Substitutions in a minibinder against a cyanobacterial Panacea domain protein

The target, an antitoxin SocA-like Panacea domain-containing protein from Cyanophyceae: MSHQPNIKRISEVIALILRLMGGYIFAKTKLVKIVYLLDVIQARQGNKNFSTAIYKSYYYGPYSDDIDDAINLLTDFGYVEIGQESRFDGNTYYTFTLKDTPCFGELSQKEKNDISQDISQFRDIKLKQILEVVYSTKEYDNTQFGEEVKL

The starting binder, 67 residues long: FSEELKRAWKENQQNLKQVRNNHVLLQVAMDDGDISYGIEKAEKVVEYSKKFIESSKKVIEALKKEQ

The site includes target helix residues Lys128, Leu131, Glu132, Tyr135, Tyr140 and Asp141, strand residues Arg87 and Tyr93, and loop residues Tyr59, Tyr60 and Phe88. The binder meets it mostly through helix 1, with further contacts from the next loop and helix 2. All structures and effects on binding here come from computation, not experiment. Each design is made from the best so far, the incumbent, and compared with it.

1. What does K17Q, in helix 1, do? The design ranks higher and becomes the incumbent. Lys17 hydrogen-bonded to the target backbone at Tyr140, Asp141 and Thr143. Of these bonds Gln17 keeps only the one to Asp141, while still resting on Tyr140. A neutral amide may be cheaper to bury than a charge, but the contacts alone do not explain the gain.

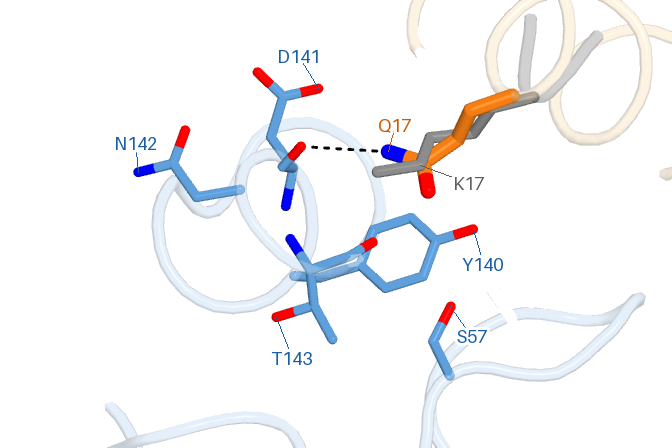
K17Q near target Tyr140, Asp141 and Thr143, with the old side chain gray, the new one orange and target residues blue. Each close-up shows one of several predicted models, with close polar atoms joined by dashes; the description keeps to bonds found in a majority of the models.

2. How does R20L+Q27K, both in helix 1, fare? It ranks lower and is dropped. Arg20 lay against target Tyr59 and Phe145, whereas the shorter leucine reaches only Tyr59. Lys27 adds a hydrogen bond to target Tyr93, but binder His23 and Val24 lose contacts with Tyr59. Looser packing around these rings may outweigh the new bond.

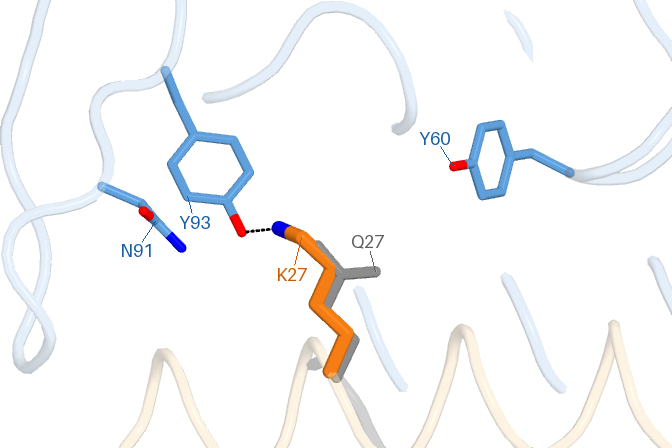
Q27K beside target Tyr60, Asn91 and Tyr93.

3. What follows from L25E+D32E in helix 1? A much weaker binder is expected, and the incumbent stays. Leu25 sat against target Leu131, Glu132 and Tyr135, while Asp32 had no stable partner. The variant cannot be placed reliably. Putting a carboxylate on a hydrophobic patch, next to another acid, is the likelier cause.

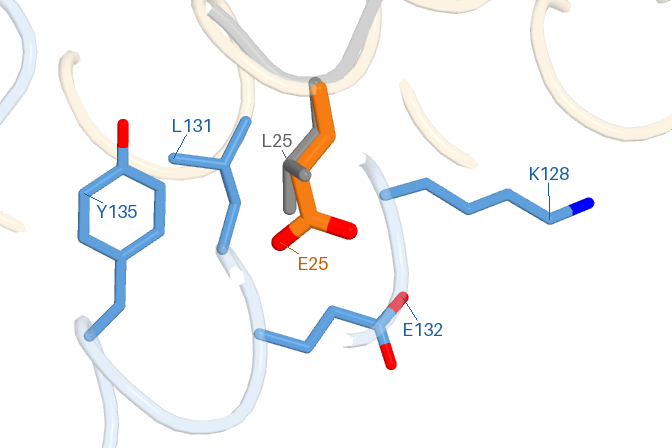
L25E, laid onto the earlier design's pose, near target Lys128, Leu131, Glu132 and Tyr135.

4. What about Q27H+V28W, also in helix 1? This design ranks higher and takes over. Val28 touched only target Lys128, but Trp28 spreads across Phe26, Tyr93, Leu127, Lys128 and Leu131. Where Gln27 merely grazed the target, His27 meets Phe88 and Asp89 and hydrogen-bonds to Tyr93. The large indole probably fills a hydrophobic hollow, though either substitution could contribute.

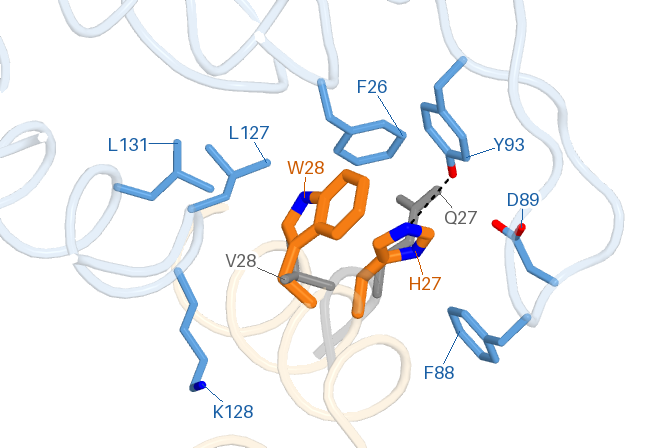
V28W and Q27H among target Phe26, Phe88, Asp89, Tyr93, Leu127, Lys128 and Leu131.

5. What is the effect of F1M+A29G, at the N-terminus and in helix 1? The design is expected to be a stronger binder, so both are carried forward. Neither residue at position 1 holds on to the target, and Gly29, like Ala29, only brushes target Lys128. The contacts offer no explanation, and glycine usually destabilizes a helix.

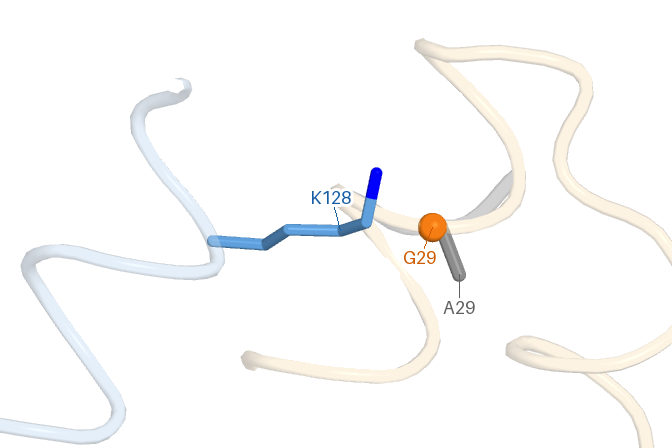
A29G beside target Lys128.

6. Where does N21Y+H23I, in helix 1, rank? Lower, leaving design 5 as the incumbent. Like Asn21, Tyr21 touches target Tyr135 and hydrogen-bonds to Tyr140, and it also presses on Tyr140. However, binder Gln17 trades its packing on that ring for a hydrogen bond, and Arg20 leaves target Phe145. Ile23 loses histidine's faint contact with target Tyr59. The bulky tyrosine may displace its neighbors.

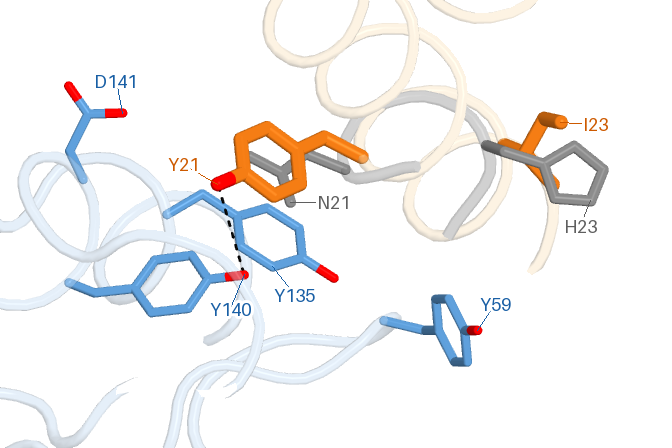
N21Y and H23I with target Tyr59, Tyr135, Tyr140 and Asp141.

7. How does the helix 1 pair N21Q+W28V compare? It ranks far lower and is discarded. Gln21, a methylene longer than asparagine, stays on target Tyr135 but misses the hydrogen bond to Tyr140. Val28 retains target Leu127 and Lys128 but cannot reach Phe26, Tyr93 or Leu131. Both losses plausibly matter.

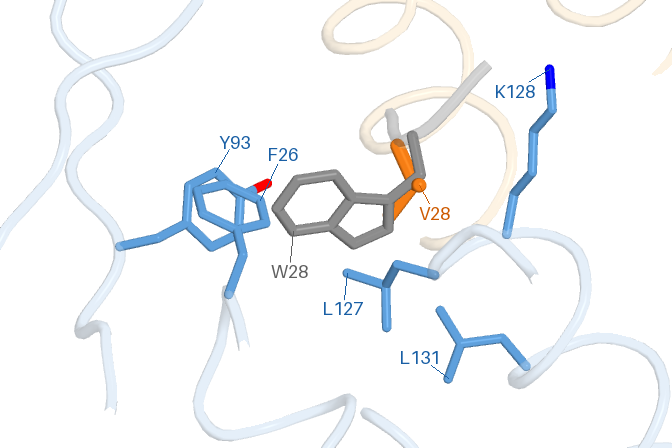
W28V among target Phe26, Tyr93, Leu127, Lys128 and Leu131.

8. What happens with H27Q+W28V, which restores the starting residues at both positions? A much weaker binder is expected, so His27 and Trp28 stay. Val28 again leaves the hollow partly empty, and Gln27 gives up target Phe88, Asp89 and Tyr93. Binder Asp31 shifts from target Arg87 to Tyr93. Since valine appears in this design and the previous one, tryptophan's bulk looks important, though it is never changed alone.

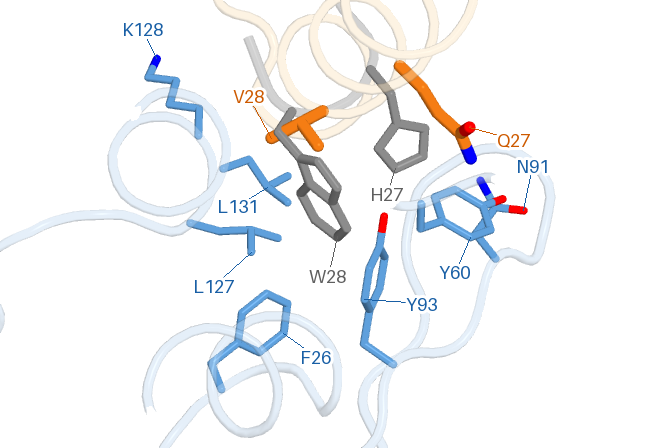
W28V and H27Q near target Phe26, Asn91, Tyr93, Leu127, Lys128 and Leu131.

9. What does R20Y+L25I do in helix 1? The design ranks lower and is set aside. Tyr20 keeps target Tyr59 but, like leucine earlier, misses Phe145. Ile25 still covers target Leu131, Glu132 and Tyr135 but loses Lys128, and binder Val24 comes off Tyr135. Binder Gln17 and Asp31 gain hydrogen bonds, which apparently do not repay the lost packing.

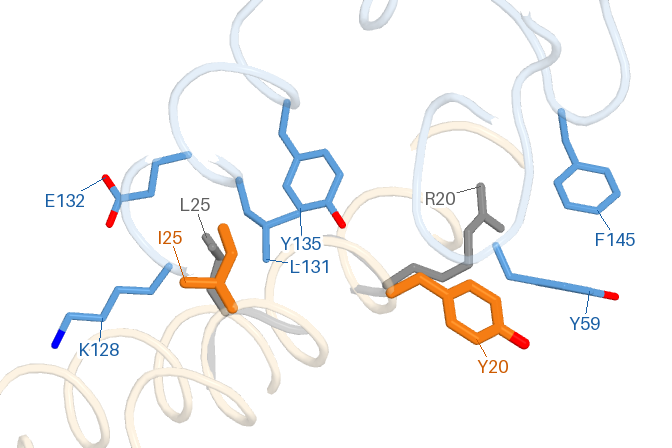
L25I and R20Y with target Tyr59, Lys128, Leu131, Glu132, Tyr135 and Phe145.

10. What comes of Q17F+Y37E, one in each of the first two helices? It is expected to be a far weaker binder and is not kept. Gln17 rested on target Tyr140, while Tyr37 lay over target Lys128 and Glu132, hydrogen-bonding to the latter. No dependable complex emerges. Glu37 could repel Glu132, or Phe17 could crowd a spot that has held only polar side chains.

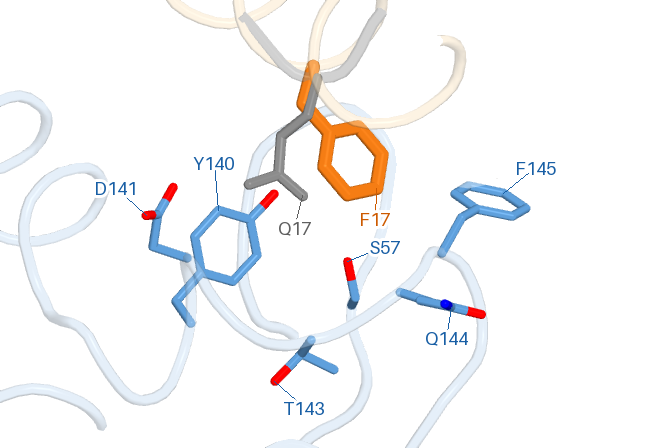
Q17F near target Tyr140, Asp141, Thr143, Gln144 and Phe145.

11. And D32Q+D34R, at the end of helix 1 and in the following loop? This ranks far lower, so both aspartates remain. Each formed a salt bridge with target Lys128. The variant's placement is uncertain, but removing both negative charges and adding a positive one probably turns attraction into repulsion.

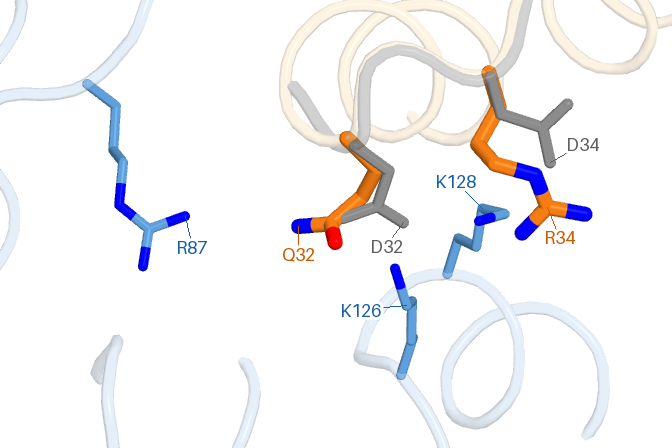
D32Q and D34R, laid onto the earlier design's pose, near target Arg87, Lys126 and Lys128.

12. How does Q18E+H27G, in helix 1, turn out? A weaker binder is expected, and the incumbent holds. Gln18 only skimmed target Asp141, and Glu18 now brings a like charge close to it. Gly27 has no side chain to meet target Phe88, Asp89 or Tyr93, and binder Val24, Trp28 and Met30 lose some packing too. Repulsion and lost contact could each contribute.

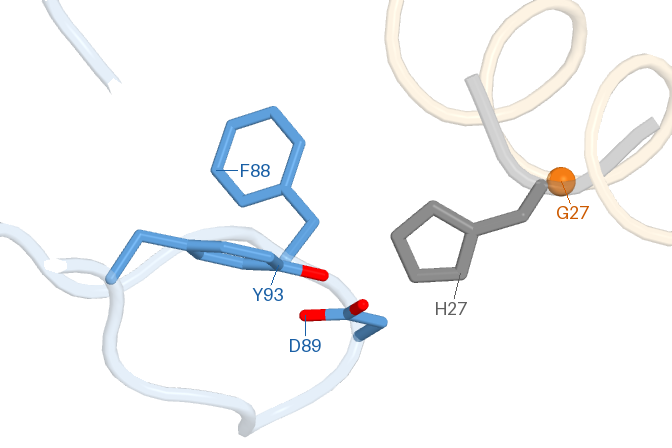
H27G beside target Phe88, Asp89 and Tyr93.

13. What does D31Y do on its own in helix 1? The ranking is essentially unchanged, and Asp31 is retained. Aspartate touched target Arg87 and Phe88 and made a salt bridge with Arg87. Tyrosine instead lies against target Phe26, Arg87 and Asp89, while binder His27 and Met30 come away from Phe88. The new packing seems to balance the losses, so this salt bridge appears replaceable.

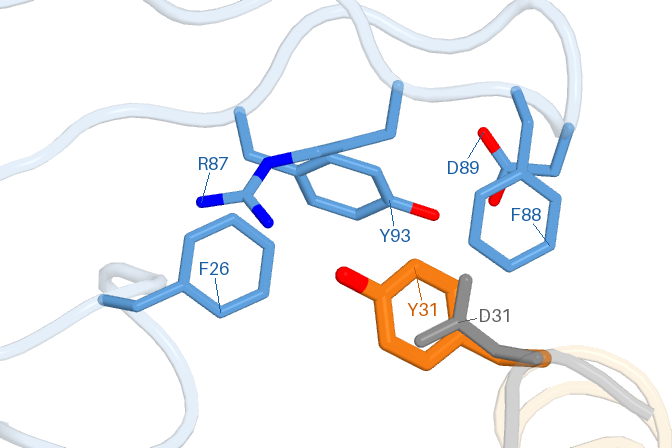
D31Y among target Phe26, Arg87, Phe88, Asp89 and Tyr93.

14. What about R7K, early in helix 1? It ranks about level with the incumbent, which stays. Neither side chain makes lasting contact with the target, and both are positive, so the interface presumably changes little.

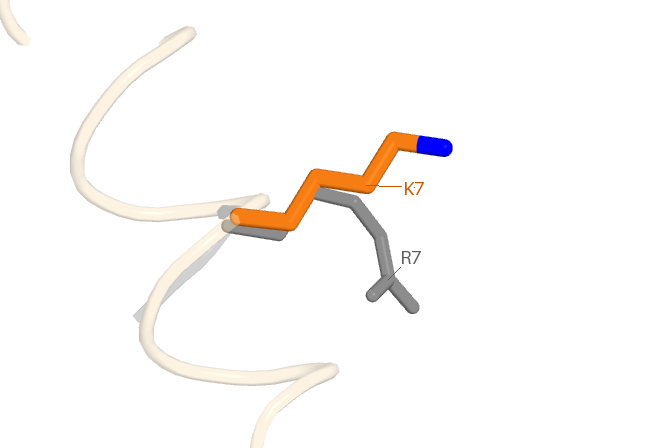
R7K, with no target residue close enough to be drawn.

15. Where does R20I+N21Y, in helix 1, land? It ranks lower and is dropped. Ile20 touches target Tyr59 and Tyr60 but, like the other replacements for arginine, not Phe145. Tyr21 again presses on target Tyr140 and keeps the hydrogen bond, while binder Gln17, Val24 and Leu25 lose packing on Tyr140, Tyr135 and Leu131 respectively. Extra contact at position 21 seems to come at its neighbors' expense.

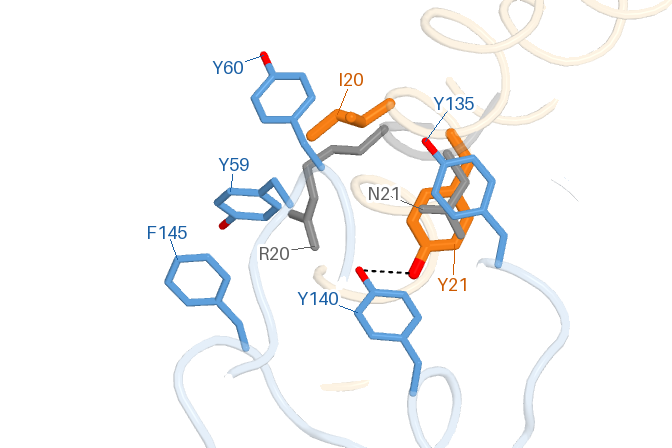
N21Y and R20I with target Tyr59, Tyr60, Tyr135, Tyr140 and Phe145.

16. What results from N21I+D34S, in helix 1 and the loop? The design is expected to be a much weaker binder and is discarded. Ile21 meets target Tyr135 and Tyr140 but cannot make asparagine's hydrogen bond. Ser34 reduces a salt bridge with target Lys128 to a hydrogen bond. Binder Asp32 gains a salt bridge with target Lys126, which seemingly cannot offset these losses and the reduced packing of binder Gln17, Val24 and Leu25.

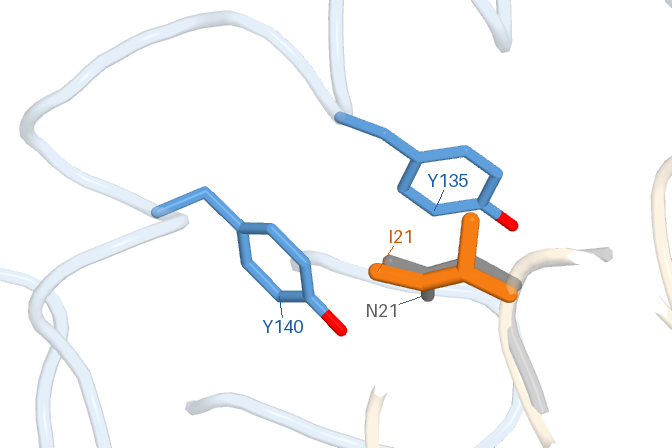
N21I beside target Tyr135 and Tyr140.

17. How does N12L+Q14K, in helix 1, fare? It ranks higher and becomes the incumbent. In the previous incumbent, neither Asn12 nor Gln14 had a steady target partner. Leu12 still has none, but Lys14 forms a salt bridge with target Asp141 and hydrogen-bonds to its backbone. Binder His23 also settles against target Tyr59, while His27 leaves Asp89. The charge pair is the likeliest reason, although leucine may help by favoring the helix.

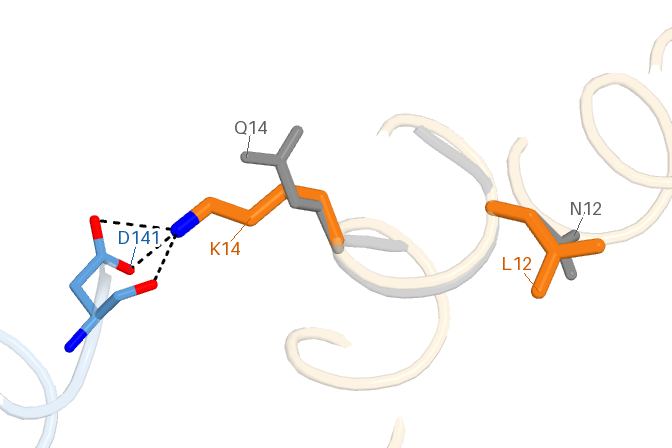
Q14K and N12L with target Asp141.

The best design overall is design 17, which carries F1M+N12L+Q14K+K17Q+Q27H+V28W+A29G. It ranks far higher than the start, and its interface is predicted with confidence.

Its sequence: MSEELKRAWKELQKNLQQVRNNHVLLHWGMDDGDISYGIEKAEKVVEYSKKFIESSKKVIEALKKEQ

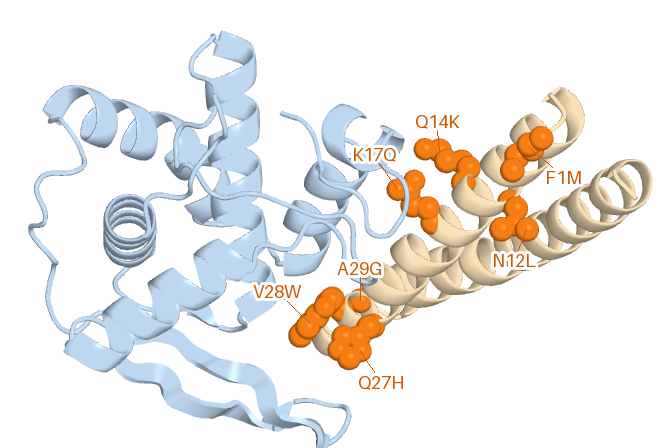
The final complex, with the target pale blue, the binder pale orange and side chains that differ from the start as orange spheres.

Most substitutions come in pairs, so preferences at single positions are largely inferred. The predictions favor a hydrophobic center on helix 1: a large aromatic, Trp28, against target Phe26, Tyr93, Leu127 and Leu131, with Leu25 on target Leu131 and Tyr135 and Val24 on target Tyr59, Tyr60 and Tyr135. Around it they favor side chains that combine packing with polar character. These are Gln17 and the compact Asn21 at target Tyr140, the long Arg20 across target Tyr59 and Phe145, and His27 by target Phe88 and Tyr93. Position 31 accepts aspartate or tyrosine.

At the edges, the predictions favor complementary charge: Lys14 for target Asp141, and Asp32 and Asp34 for target Lys128. Target Glu132 is met by the binder's Tyr37 and by Lys41, which is never varied. They disfavor designs that shrink Trp28, replace Arg20 or Asn21, strip the acids from around target Lys128, or put a binder acid beside target Glu132 or Asp141.